How does a protein get a grip on a surface that is largely polar and rich in acids? The site we are looking at, on an EVE domain-containing protein from unclassified Candidatus Bathyarchaeota, mixes glutamates and aspartates with exposed backbone and a few aromatic and aliphatic side chains. Any partner has to make up for the water it strips from those polar groups. Our binder is a nanobody, with residues numbered sequentially along each chain.

The target: MFPAGYILRIKHREWVQQVFDSMSYYTSIYRKWATGQIIIFAHKTDKGDSFIGFGIIGTTREFADLSEEEKRLCEQHGWKTAIDLTFMKKFSKPLPVKETFLAETLRRGKFLHGLALDDSQIRELLSQAGE

The starting nanobody: QVQLVESGGGVVQAGGSLRLSCAASGSIFIINSMAWYRQAPGNVRRLVAAIYVLRGRLNYEDSVRGRFTISRDNAENTVSLQMNSLKPEDTAIYYCNVVYWEPDDDDLHESWGQGTQVTVSS

Predicted starting complex, target first:
Amino acid sequence: MFPAGYILRIKHREWVQQVFDSMSYYTSIYRKWATGQIIIFAHKTDKGDSFIGFGIIGTTREFADLSEEEKRLCEQHGWKTAIDLTFMKKFSKPLPVKETFLAETLRRGKFLHGLALDDSQIRELLSQAGE
Amino acid sequence: QVQLVESGGGVVQAGGSLRLSCAASGSIFIINSMAWYRQAPGNVRRLVAAIYVLRGRLNYEDSVRGRFTISRDNAENTVSLQMNSLKPEDTAIYYCNVVYWEPDDDDLHESWGQGTQVTVSS
């Protein structure tokens, strides 16, 4: 049984551009990533952690299958897996995490990273973000 | 920092071809993207074509798809734009753009070329 998706954080503002440009997310965390799962991306704003967009997992690639540029980047950051997305969309307006059902469980920053979500949770977040 | 050297602009009749080239040099660890933008009189600068290097994705503005081809020479960090079947509407200043990381730096940096004029006469 797999979750419907996960929350993944993008730490630096500049990396938001990389993720949406390449449609790949690099990570060191282990999950049973599966085609069709939804990733909801979080990024810290002046209003705290906010959901800024989502994507749909196509496939994953392990370190040995990465391009030379990807390997160098991943070595610098300790990453070992690329999550390749087949679709991505930024929300027109960031959705602060504190305005969602996750407000009560929210710890600032790192608590959300890698959090598994079921189908109803994903539908709720996407609906609230206007998707 | 990265310096960009552009070449290949000029004047051409409609239906003709031009090839733009841009060589990037400087302190580069990883290139995120190499791209061409253009700005026609009275308009904002708009993306024409891009290579997103980490995954090798290509992206084209709809109006140039099938007519323009962006390509990259890995050995020389050079990006080129082959422009075929040119139309008067393609008249613009074309700018090379490179987004990259420097060594030991999490920040992305951006460099722009000086721009090269492409004029397509009817």

At the outset, the nanobody's CDR1 lies against the target helix bearing E69 and R72, CDR2 reaches the stretch from D21 to M23, and CDR3 sits by E14 and W15. Every structure and outcome here is a computed prediction, assessed where the two proteins meet, and none is a measurement. We compare each variant with the best design so far, which we call the reference.

## Variant 1: Y52L and D107E

We begin with Y52L in CDR2 and D107E in CDR3. The binder's Y52 rests against target D21, while its D107 sits near the like charge of target E14. The pair scores far below the starting design, which remains the reference. No reliable binding pose emerges. Losing the aromatic ring could be costly, as could lengthening an acid beside another acid, but we cannot separate the two.

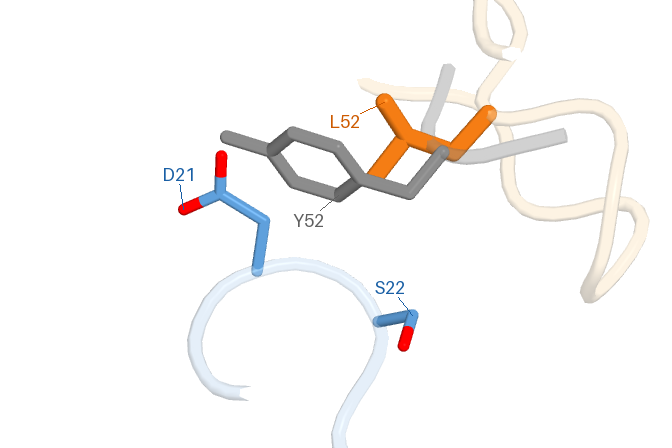
Y52L near target D21 and S22, with the old side chain in gray, the new one in orange and target residues in blue. The close-ups each come from a single predicted structure, whose polar contacts are dashed; the text goes by what most predictions agree on, which may be fewer bonds.

## Variant 2: D107S

Now D107S alone replaces that aspartate facing target E14. Predicted affinity increases, and this becomes the reference. The serine only grazes E14, so the likely benefit is relief of charge repulsion. Elsewhere, binder I30 and W101 pick up packing against target L73, although binder F29 loses some contact.

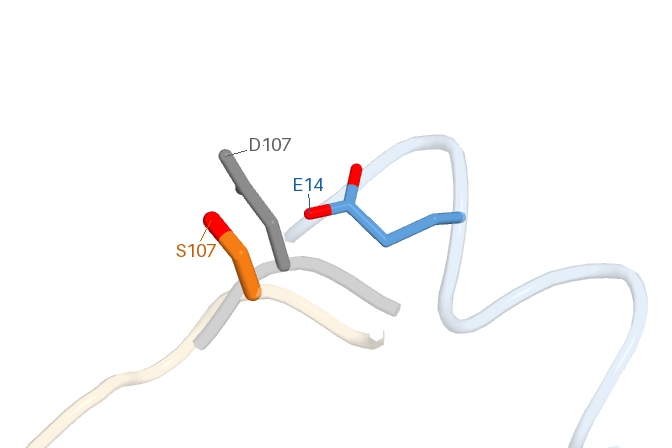
D107S beside target E14.

## Variant 3: I30S

In CDR1, I30S changes an isoleucine that lies against target R72 and L73. This variant scores far below the reference and is dropped. The model cannot place the nanobody with confidence, which suggests that a small polar side chain is a poor partner for the leucine and the arginine's hydrocarbon stem.

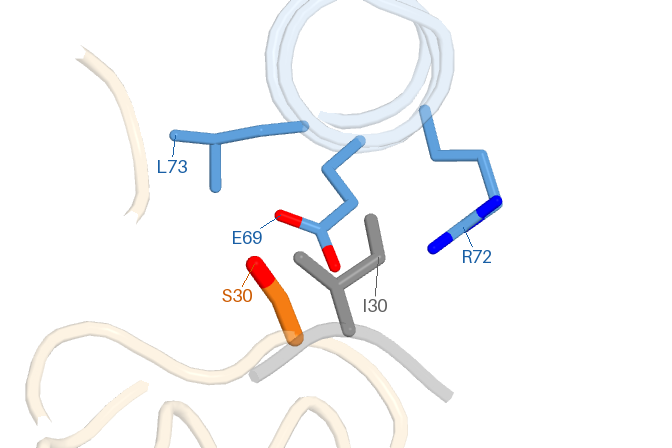
I30S with target E69, R72 and L73.

## Variant 4: I30V

I30V shortens the same isoleucine, on target R72 and L73, by one carbon. It scores above the reference and takes its place. Valine only brushes target E69, R72 and L73, but binder F29 regains target Q76 and binder N32 hydrogen-bonds to target D21. Taken with the serine result, this suggests the position needs branched, nonpolar character, with less bulk letting its neighbours settle.

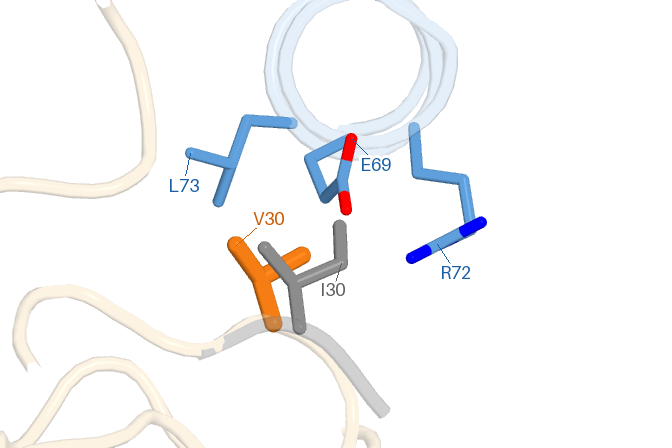
I30V with target E69, R72 and L73.

## Variant 5: N32E and D104N

Next come N32E and D104N. The binder's N32 has that hydrogen bond to target D21, while D104, in CDR3, has no lasting contact. Together they increase predicted affinity, and both are carried forward. E32 packs against and hydrogen-bonds to target Q18, and N104 makes a backbone hydrogen bond with target Q76. These gains may outweigh the lost salt bridge between the nanobody's own R72 and target E69, though neither substitution can claim the credit alone.

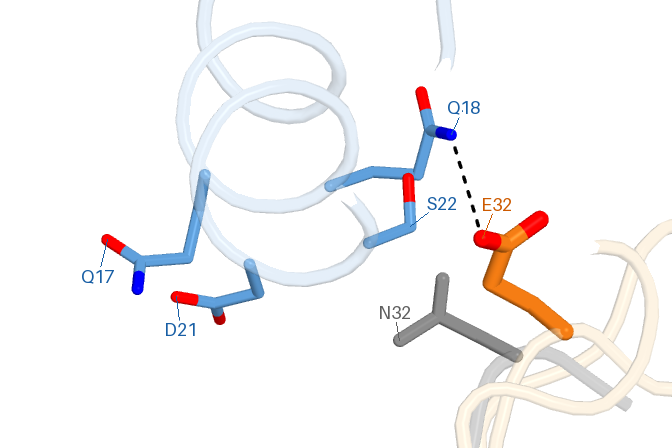
N32E among target Q17, Q18, D21 and S22.

## Variant 6: D106S

D106S removes another CDR3 acid. This one hydrogen-bonds to target H12, packs against H12 and W15, and has a backbone hydrogen bond with W15. Predicted affinity decreases, so the aspartate stays. Serine keeps the backbone bond and still touches H12, but loses the hydrogen bond to H12 and the packing on W15. Unlike the acid at 107, this one appears to have useful partners.

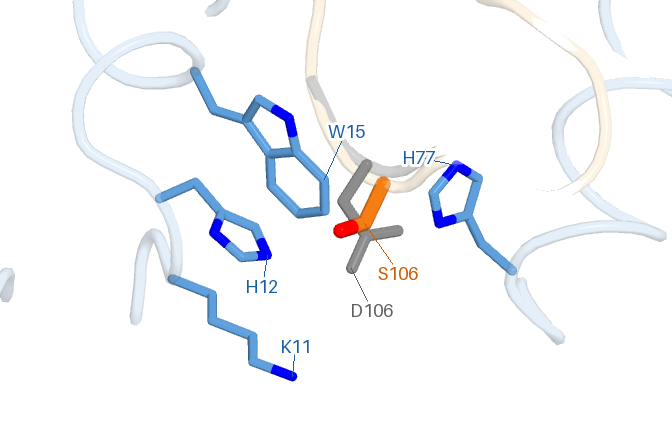
D106S with target K11, H12, W15 and H77.

## Variant 7: V53I

V53I adds a carbon to a CDR2 valine that lightly touches target E69. The variant scores far below the reference, and we keep valine. Isoleucine finds no stable contact, and the backbone hydrogen bond from binder E102 to target Q76 disappears, although the framework salt bridge to E69 returns. These changes do not readily explain so large a drop.

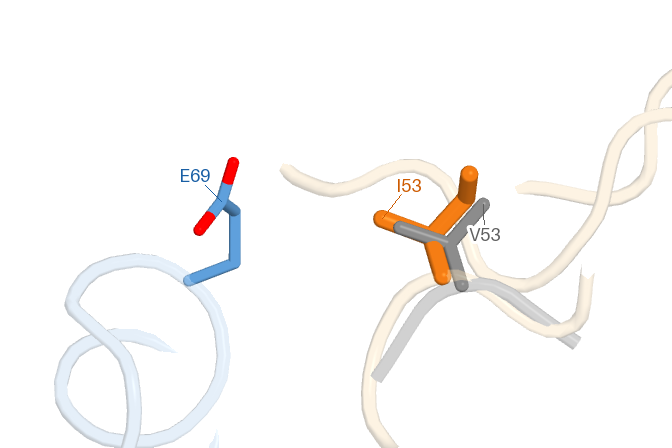
V53I beside target E69.

## Variant 8: P103K

Back in CDR3, P103K replaces a proline that just skims target Q76. Predicted affinity increases, giving us a new reference. Lysine hardly touches Q76 either, but binder D105 gains a backbone hydrogen bond with it. Releasing proline's constraint may let the loop fit better, and a positive charge may suit this acidic site.

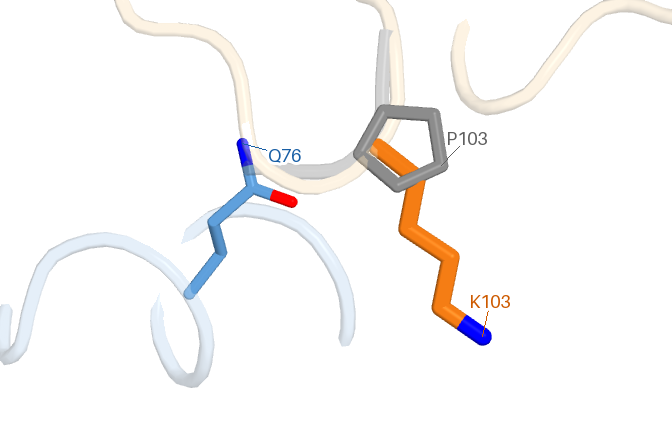
P103K beside target Q76.

## Variant 9: L54R and E102L

Here we pair L54R with E102L. The binder's L54 lies against target E69 and E70, and its E102 makes a backbone hydrogen bond with target Q76. This variant scores above the reference, and both substitutions are kept.

R54 lies along target S22, S24 and Y26 and hydrogen-bonds to the backbone of S24. L102 preserves the bond to Q76, while binder V30 and V53 now pack against target L73 and E69 respectively. Some hydrogen bonds go, including that of binder E32 to target Q18. Arginine's reach to the strand is a plausible benefit, but so is shedding an acid at 102.

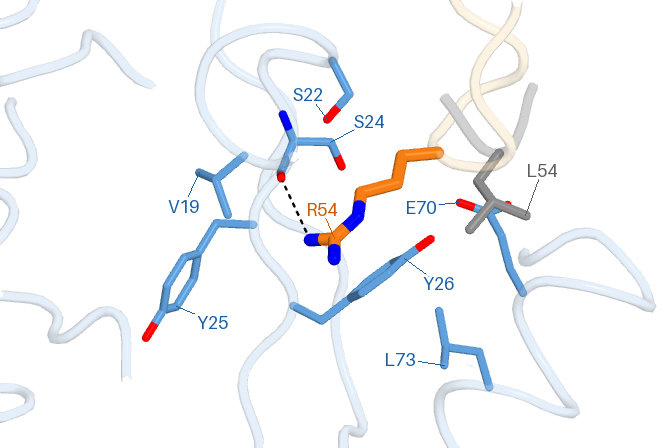
L54R among target V19, S22, S24, Y25, Y26, E70 and L73.

## Variant 10: F29D

F29D puts an acid in place of the CDR1 ring that rests on target R72 and Q76. Predicted affinity decreases sharply, and the reference stands. No convincing pose is found. An aspartate might in principle pair with the arginine, but it apparently cannot replace the ring's broad surface against those long side chains.

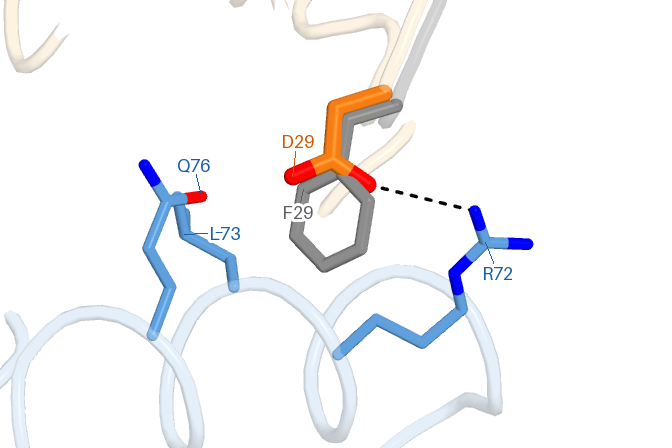
F29D with target R72, L73 and Q76.

## Variant 11: F29Y and R55L

F29Y adds a hydroxyl to that ring on target R72 and Q76, and comes with R55L. The binder's R55 hydrogen-bonds to the backbone of target M23 and L85, packs against D84 and has a backbone hydrogen bond with E70. The combination scores far below the reference and is set aside. Its pose is uncertain. Leucine cannot supply arginine's side-chain hydrogen bonds, which is a likely cost, but tyrosine's own effect remains unknown.

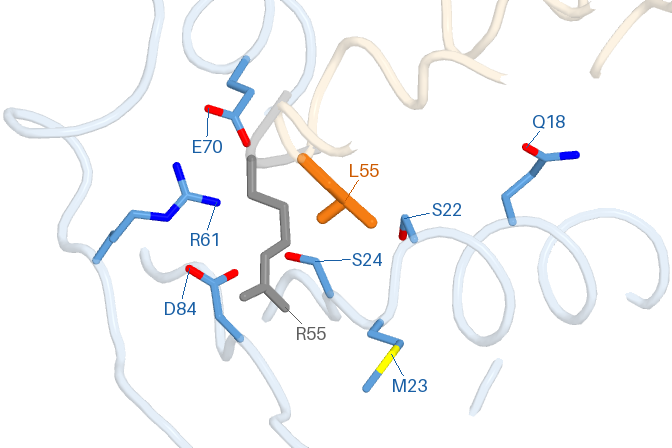
R55L, with the variant laid onto the earlier design's pose, among target Q18, S22, M23, S24, R61, E70 and D84.

## Variant 12: W101I and L108V

W101I and L108V both shrink nonpolar side chains in CDR3. The tryptophan contacts target W15, L73 and H77, and the leucine contacts target E14 and W15. Predicted affinity decreases steeply, so neither is kept.

The nanobody shifts position. I101 meets target Q76 and H77 but no longer W15 or L73, and V108 lies against target H12, E14 and W15. Binder F29, E32 and Y52 also lose packing. Perhaps isoleucine is too small to span the two helices, although the valine may share the blame.

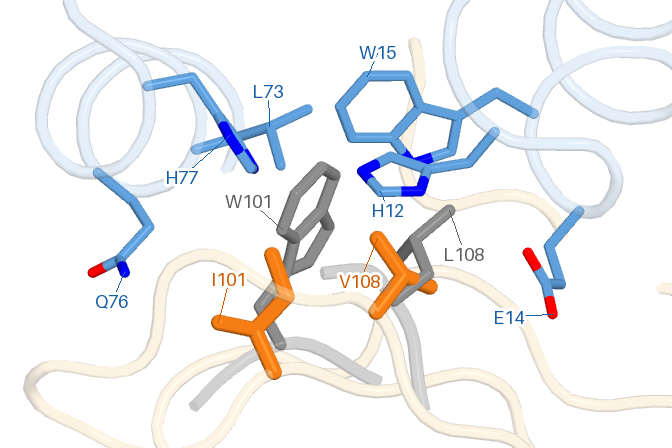
L108V and W101I, with the old binder laid onto the new pose, near target H12, E14, W15, L73, Q76 and H77.

## Variant 13: L102F

L102F enlarges a binder residue whose contact is a backbone hydrogen bond with target Q76. It scores far below the reference, and leucine stays. No dependable pose results. The contacts offer little explanation, since phenylalanine has the same backbone; the ring may disturb the loop's shape.

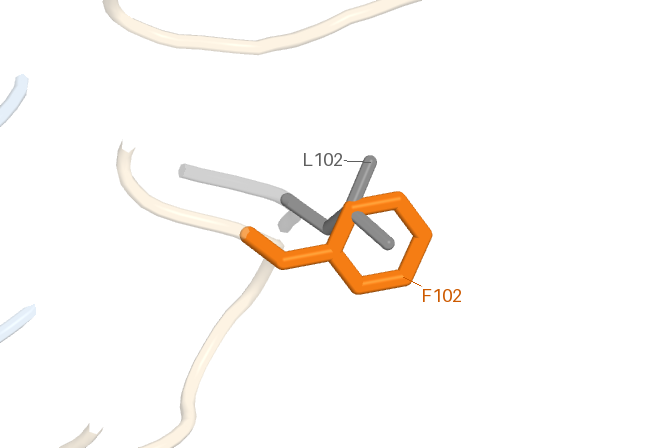
L102F, with no target residue close enough to be drawn.

## Variant 14: L102V and N104T

L102V and N104T alter neighbouring CDR3 residues that each make a backbone hydrogen bond with target Q76. We see a large decrease in predicted affinity, and the reference holds. The binding mode is again unresolved. Both new side chains branch next to the backbone, so either might disfavor the conformation those bonds require.

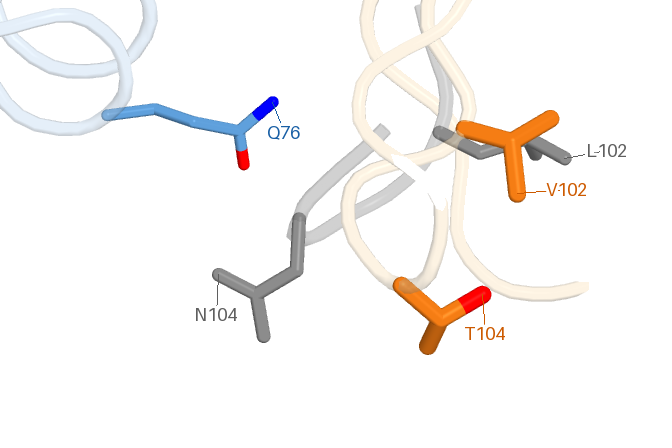
L102V and N104T, with the variant laid onto the earlier design's pose, beside target Q76.

## Variant 15: R54Y and D105L

Now we take R54Y with D105L. The binder's R54 runs along target S22, S24 and Y26, bonding to the S24 backbone, while D105 only skims target Q76 and H77. This pair scores far below the reference and is discarded. The model settles on no clear pose. Tyrosine lacks arginine's charge and flexibility, and leucine may be awkward in a largely exposed spot; either could be responsible.

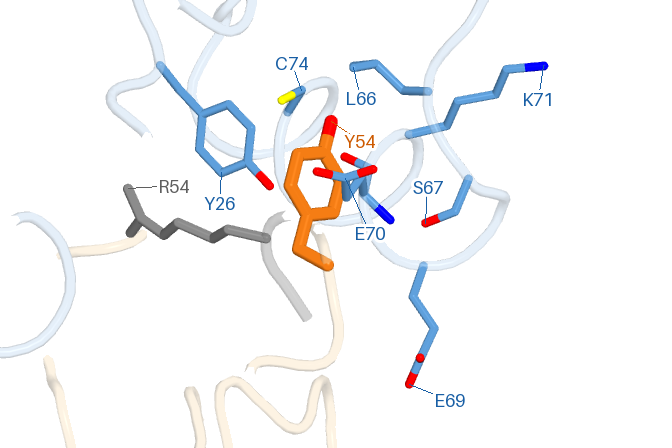
R54Y, with the variant laid onto the earlier design's pose, near target Y26, L66, S67, E69, E70, K71 and C74.

## Variant 16: R55E

R55E reverses the charge of the binder arginine that bonds to the backbone of target M23 and L85 and lies against D84. Predicted affinity decreases greatly, leaving the reference unchanged. No trustworthy pose is obtained. Glutamate cannot donate hydrogen bonds to backbone carbonyls, and it would bring negative charge near target E70 and D84. The loss of those donors would also fit the earlier variant containing leucine here.

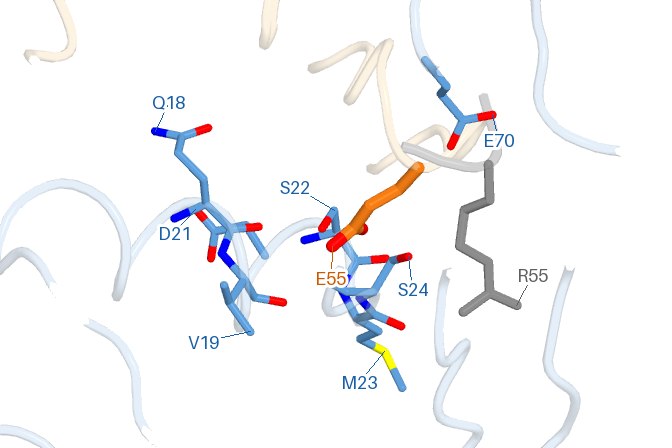
R55E, with the variant laid onto the earlier design's pose, among target Q18, V19, D21, S22, M23, S24 and E70.

## The design and its target

The best design overall is variant 9, which carries I30V, N32E, L54R, E102L, P103K, D104N and D107S. It scores far above the starting nanobody, and its interface is predicted with confidence.

Its sequence: QVQLVESGGGVVQAGGSLRLSCAASGSIFVIESMAWYRQAPGNVRRLVAAIYVRRGRLNYEDSVRGRFTISRDNAENTVSLQMNSLKPEDTAIYYCNVVYWLKNDDSLHESWGQGTQVTVSS

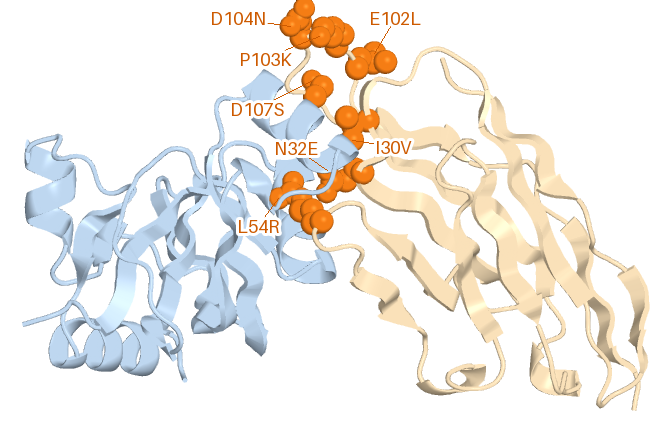
The whole final complex, with the target in pale blue, the binder in pale orange and the side chains that differ from the start as orange spheres.

So what does this target want? In CDR2, the predictions favor long hydrogen-bond donors: binder R54, R55 and R57 all reach exposed target backbone, with the most direct evidence for R55. Beside them, Y52 covers target D21 and S22, and valine is preferred to isoleucine at 53. In CDR1, they favor an aromatic ring at 29 against target R72 and Q76, and a compact nonpolar residue at 30 against L73.

In CDR3, the modelled interface rests on W101 spanning target W15, L73 and H77, on L108 against E14 and W15, and on backbone bonds from 102 and 104 to Q76. Lysine is favored over proline at 103. An acid belongs at 106, where it now forms a salt bridge with target K11, while a small neutral residue suits 107, opposite E14.

The predictions argue against acids at binder positions 29, 55 and 107, serine at 30, phenylalanine at 102, and shrinking 101 and 108 together. Above all, they favor matching each charge to its immediate neighbours on the target while preserving the nonpolar packing against the helices.